Engineer: The target is a phage protein from Bacillus: MTRKEQFMELMKMTAIKGMTVFYFGVKMKDFPQEELIVNHVDNLDKKLEYIDKTYNDDMKHASGMVEITSFGHSLDMTTMPDDVIYEFDEEN

The starting binder is a nanobody, numbered sequentially along its chain: QVKLEESGGGLVQAGGSLRLSCAASGRINSRYYLGWFRQTPGKERELVAAIRWRGGRTHYADSVKGRFTISRDNAKSTVYLQMNSLKPEDTAVYYCAAGDLISAERYWGPGTQVTVSS

Backbone model:
């Protein structure tokens, strides 16, 4: 099973399991650290469609500049670390 | 599209200070990282400091820790690099950069020269 297949399977279960947030860690070339990006489940379908179109089976962006290095979902915001990036108000 | 323009470079004596500014125009979202890279002739650009557009996370190259401070003013769409205790080895062209952590788009300013004399 590819990393992308594992990602898609896990993310699709977010709403079914009653989770209200999903997240993925990203690492950009030349910038120092993995950053955790958190989204509300209402944005799930749009975000998965975007990732499916723009990231390869190894979860690397087609440009080679960004990799999704971790992923998951959570019950709500209270279980998320303090220093995450919230994407709730962003378009795609 | 994001457009970046640096200012504040110049000539300064060793031990002195400079403050670089990077004005961004265009749409910057919460998933942007902004930062400063520097380049000397014959070498690749190297990261100096980086800051998230939202939140408080910063990062510094080991060679500048304790001497340089990156900051931002979201209302002015501007990122700053305060450079203190400058050394001749800090001489370089300094580039402001922005990157979208999801789309992988990366933007560069034209660069500003910093020259530190002994």

How does it sit?

Analyst: All structures and outcomes here are computed by a model, and none is measured. The binder's CDR3 lays Leu101 against target Val26 and Met28, and Ile102 against target Phe24, Ile37 and Tyr50, while its Arg106 pairs with target Asp30. Binder Tyr33, Phe37, Leu47 and Ala50 surround target Phe31. In CDR2, Arg52 and Arg57 form salt bridges with target Glu35, and CDR1 lies along the target's acidic tail.

Engineer: The first round is I102L, in CDR3. What happens?

Analyst: Predicted affinity is much higher, and this becomes the baseline. Leucine keeps isoleucine's contacts with target Phe24 and Tyr50 and its backbone hydrogen bond to Tyr55. It gives up target Ile37 and now rests against Tyr55 as well. The two side chains are the same size, so branching farther from the backbone probably suits this aromatic patch better.

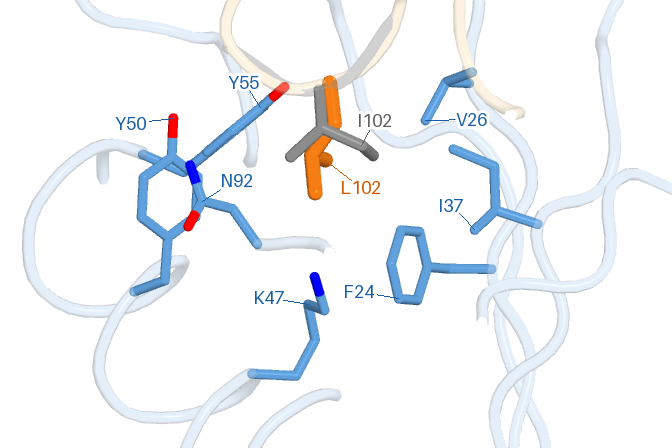
I102L near target Phe24, Ile37, Tyr50 and Tyr55, with the old side chain gray, the new one orange and target residues blue. In every panel, a dashed line is a polar contact in that particular model; the text follows the consensus of the predictions, so the two can differ.

Engineer: What about Y33I, in CDR1?

Analyst: It is expected to enhance affinity, so it joins I102L in the baseline. Tyrosine was by now touching only target Phe31, whereas isoleucine reaches Glu35 too. Binder Phe37 and Leu101 also regain contacts with target Phe31 and Val26, which were lost in the previous round. A smaller hydrophobic residue may let its neighbors settle closer.

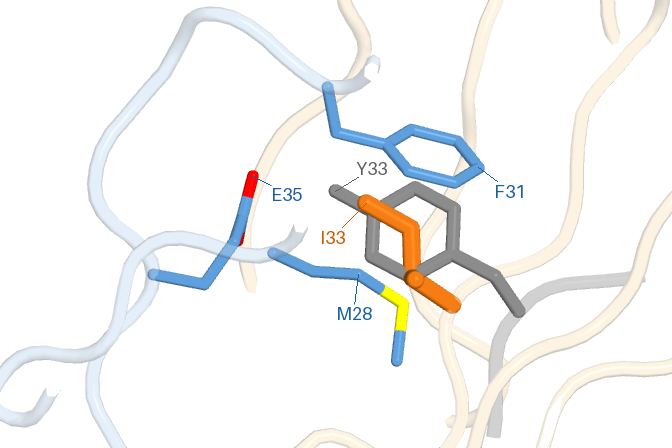
Y33I with target Met28, Phe31 and Glu35.

Engineer: And R31Y, in the same loop?

Analyst: That is computed to be unfavorable, and arginine stays. It lies against target Ile37, though near the like charge of Lys47. Tyrosine instead meets target Ile85 and Glu87, hydrogen bonding to the latter's backbone. Meanwhile binder Leu102 loses its packing with target Phe24, Lys47 and Tyr50, which may outweigh those gains.

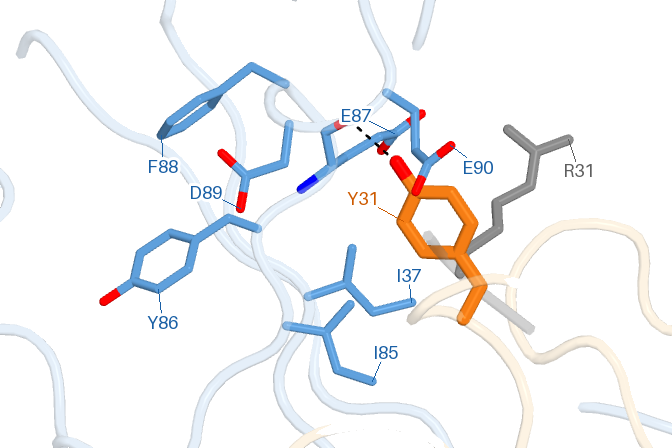
R31Y with target Ile37, Ile85 and Glu87.

Engineer: How does R54V in CDR2 fare together with A104G and E105D in CDR3?

Analyst: The set is predicted to be harmless but no help, so the baseline stands. Val54 finds target Glu87, where arginine had no stable partner. Gly104 gives up alanine's packing against target His61 and Val66, and Asp105 only grazes target Met28, as glutamate did. The effects could each be small or could cancel.

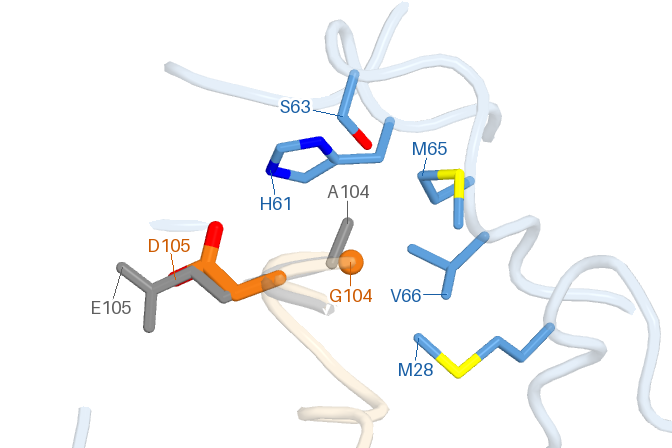
A104G and E105D with target Met28, His61 and Val66.

Engineer: Back at binder position 31, what does R31F do?

Analyst: Predicted affinity is lower, so it is dropped. Like tyrosine, phenylalanine trades target Ile37 for Ile85 and Glu87. Binder Leu102 again suffers, losing target Lys47, Tyr50 and the backbone bond to Tyr55. Both rings remove the charge clash with Lys47, yet both appear to unsettle CDR3.

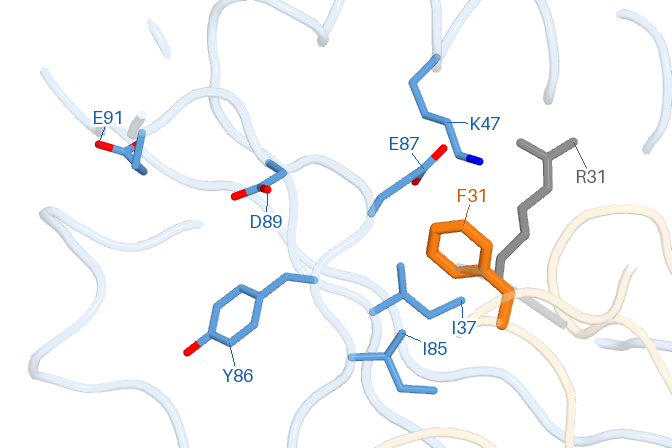
R31F with target Ile37, Lys47, Ile85 and Glu87.

Engineer: Next is R27Q, in CDR1.

Analyst: Predicted affinity is essentially unchanged, and the swap is not kept. Arginine's salt bridge to target Glu91 disappears, and glutamine finds no lasting contact. An ion pair at the very end of the target's chain may be too exposed to contribute much.

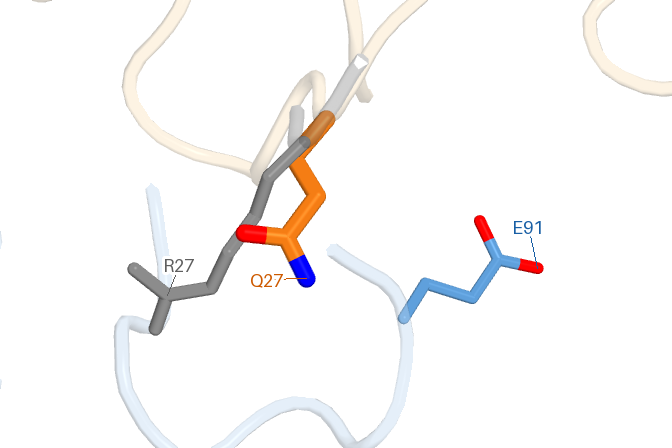
R27Q with target Glu91.

Engineer: What comes of L102Q?

Analyst: It is expected to reduce affinity sharply, so leucine remains. In the baseline, leucine nestles among target Phe24, Lys47, Tyr50, Ile51 and Tyr55. Glutamine loses all that packing, hydrogen bonding instead to target Glu87 and, through its backbone, to Tyr50. Polar bonds seem a poor substitute for filling a largely hydrophobic pocket.

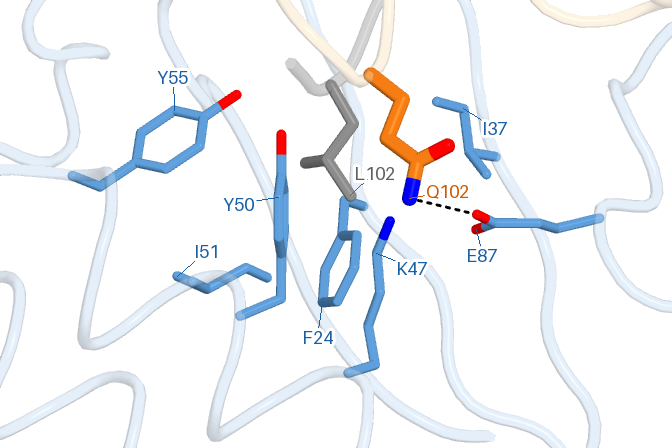
L102Q with target Phe24, Tyr50, Ile51, Tyr55 and Glu87.

Engineer: And S103Y, next door?

Analyst: This is predicted to be harmful and is set aside. Serine's backbone hydrogen bonds to target His61. Tyrosine loses that bond and leans on target Tyr50, which binder Leu102 then stops touching. The large ring may be competing with its own neighbor.

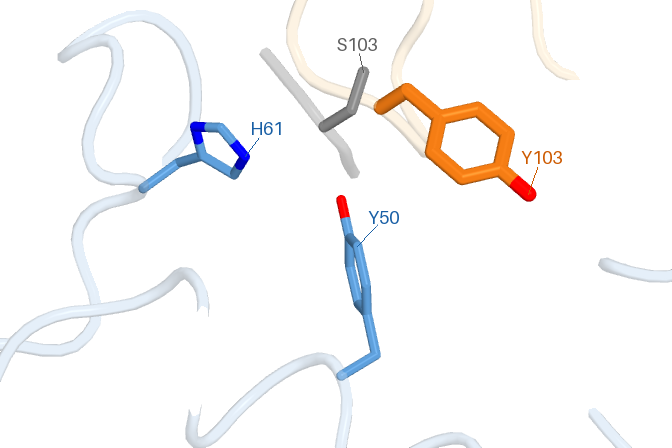
S103Y with target Tyr50 and His61.

Engineer: How about S30T, in CDR1?

Analyst: It is computed to be neutral, so serine stays. Serine only brushes target Glu87, while threonine hydrogen bonds to Glu90. Either small hydroxyl side chain seems acceptable here, and the added bond to the tail brings no evident benefit.

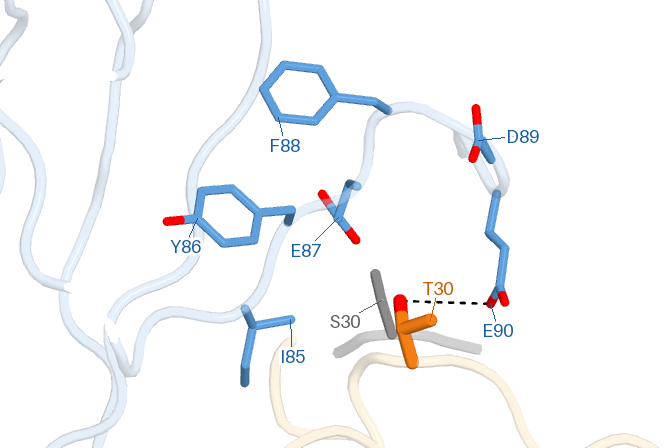
S30T with target Glu87 and Glu90.

Engineer: The next round combines R54K in CDR2 with G99Y and S103L in CDR3.

Analyst: Predicted affinity is far lower, and none is kept. Lys54 skims target Glu90, where arginine had no regular contact. Gly99 hardly reached target Met28, but tyrosine presses against Met28, Phe31 and Met65 and hydrogen bonds to Asp30. Leu103 loses serine's backbone bond to target His61, and binder Arg31 and Leu47 lose contacts too. Extra bulk may distort CDR3, but no single swap can be blamed.

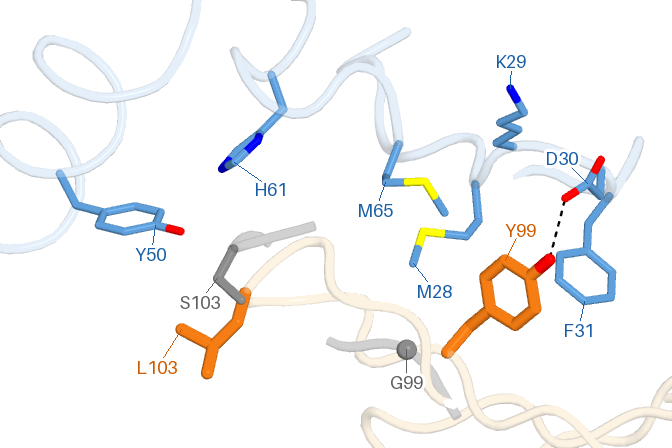
G99Y and S103L with target Met28, Asp30, Phe31, His61 and Met65.

Engineer: What does N29D do in CDR1?

Analyst: It is expected to reduce affinity, so the baseline holds. Asparagine has no persistent target contact at this stage. Aspartate puts a negative charge near target Asp89, and repulsion from the acidic tail is the likely cost.

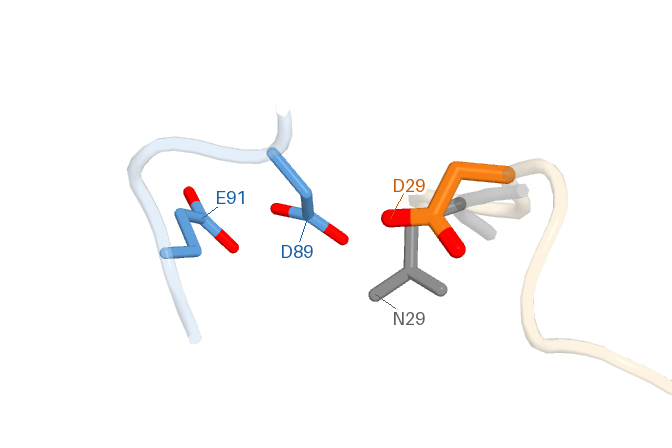
N29D with target Asp89 and Glu91.

Engineer: And L102E?

Analyst: That is computed to be strongly unfavorable and is discarded. Glutamate forms a salt bridge with target Lys47, but it sits near the like charge of Glu87 and abandons leucine's hydrophobic contacts. Since uncharged glutamine also fares badly, lost packing is probably the shared problem.

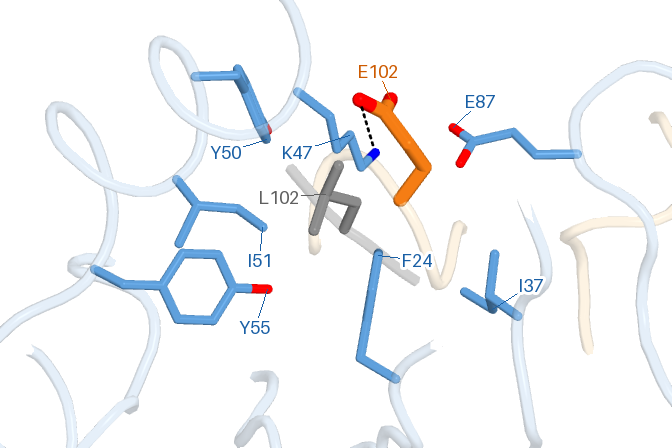
L102E with target Phe24, Lys47, Tyr50, Tyr55 and Glu87.

Engineer: Farther along CDR3, what about R106L?

Analyst: Predicted affinity is much lower, so arginine stays. It makes a salt bridge with target Asp30, hydrogen bonds to the backbone of Lys29 and lies against Phe31. Leucine exchanges these for target Met28 and Met65, and binder Leu102 slips off target Phe24. This spot seems to need arginine's reach and polar tip.

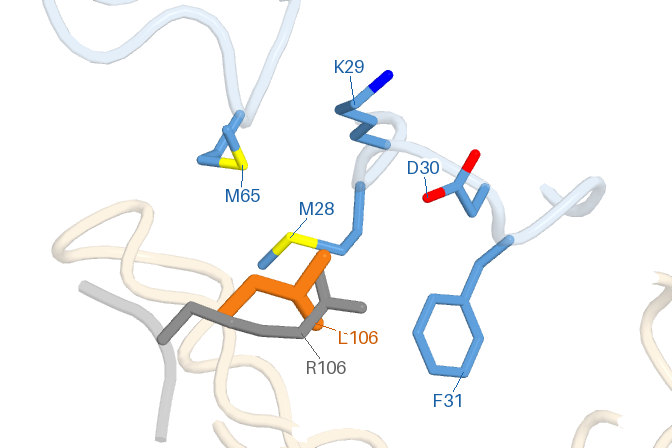
R106L with target Met28, Lys29, Asp30, Phe31 and Met65.

Engineer: How does L102Y fare?

Analyst: It is predicted to be very harmful, and leucine is retained. Tyrosine still touches target Lys47 and Tyr50, but loses Phe24, Ile51 and Tyr55, including the backbone bond. The ring is probably too large or rigid to sit where leucine does.

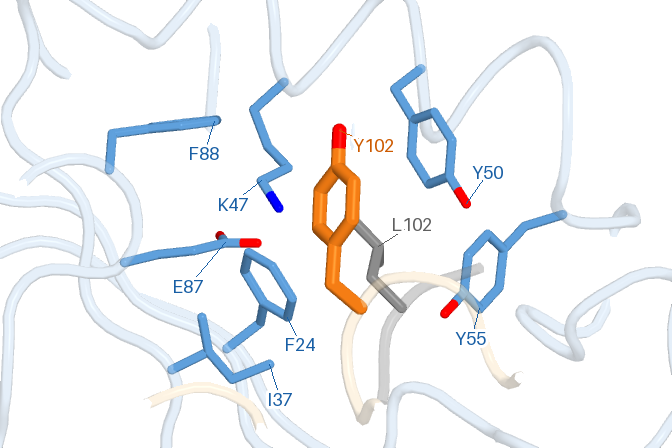
L102Y with target Phe24, Lys47, Tyr50 and Tyr55.

Engineer: Now take N29F, R54V and A104G together, one in each CDR.

Analyst: The combination is expected to enhance affinity, and all three enter the baseline. Phe29 rests on target Glu91 and Val54 on target Ile85, where neither old residue had a stable partner. Gly104 again gives up alanine's packing with target His61 and Val66. Binder Ser30 and Arg31 gain hydrogen bonds to target Glu91, although Arg31 leaves Ile37. R54V and A104G were neutral alongside E105D, which hints that Phe29 matters, but it is never tested alone.

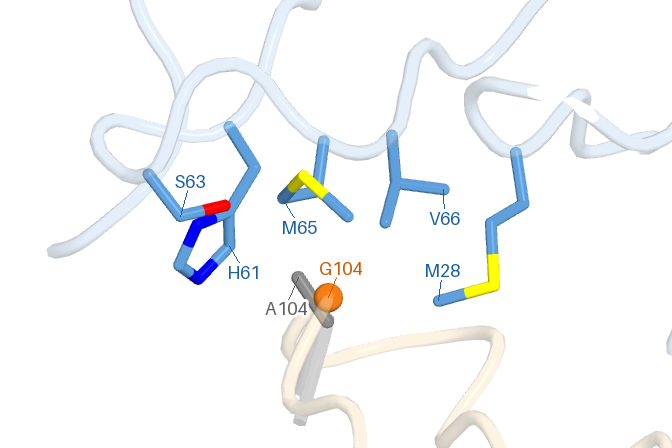
A104G with target Met28, His61, Ser63, Met65 and Val66.

Engineer: What does S30K do on that baseline?

Analyst: It is computed to be unfavorable, so it is left out. Serine now hydrogen bonds to target Glu91 through both backbone and side chain. Lysine loses this hold and merely grazes target Ile85 and Tyr86, while binder Arg31 loses its own bond to Glu91. A positive charge might seem to suit an acidic tail, but the short hydroxyl apparently fits better.

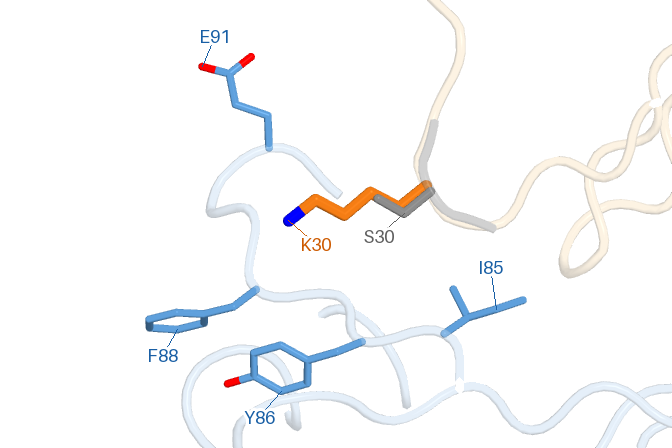
S30K with target Ile85, Tyr86 and Glu91.

Engineer: Which design comes out best overall?

Analyst: The one carrying N29F, Y33I, R54V, I102L and A104G. Its predicted affinity is far higher than the starting design's, and its interface is modelled with confidence: QVKLEESGGGLVQAGGSLRLSCAASGRIFSRYILGWFRQTPGKERELVAAIRWVGGRTHYADSVKGRFTISRDNAKSTVYLQMNSLKPEDTAVYYCAAGDLLSGERYWGPGTQVTVSS

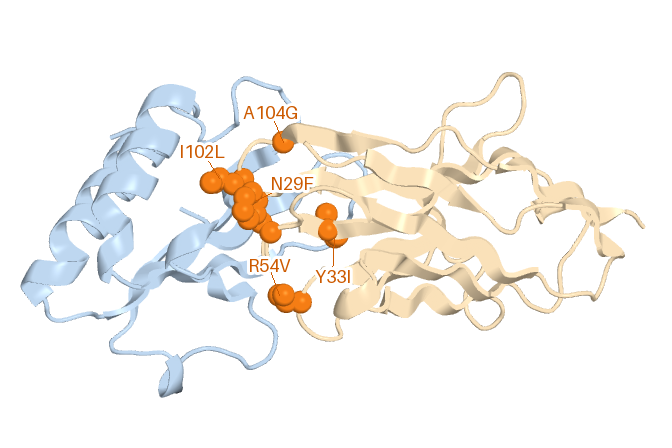
The whole final complex, with the target pale blue, the binder pale orange and side chains that differ from the start as orange spheres.

Engineer: So what does this target want from a binder?

Analyst: Above all, the predictions favor leucine at binder position 102, in the pocket of target Phe24, Lys47, Tyr50, Ile51 and Tyr55. Isoleucine, glutamine, glutamate and tyrosine all do much worse. They also favor Ser103, with its backbone bond to target His61, and Arg106, paired with target Asp30.

Around target Phe31, they prefer a compact hydrophobic Ile33, alongside the binder's framework Phe37 and Leu47. Binder Leu101 covers target Val26 and Met28, and Arg52 and Arg57 pair with target Glu35, though these framework contacts and loop residues are never varied. Along the acidic tail, the predictions favor Arg31 and a small hydroxyl at binder position 30, with Phe29, Val54 and Gly104 supported only as a set.

They argue against aspartate at binder position 29, lysine at 30, aromatic rings at 31, bulk at 103 and leucine at 106. New contacts tend not to pay when they pull Leu102 out of its pocket.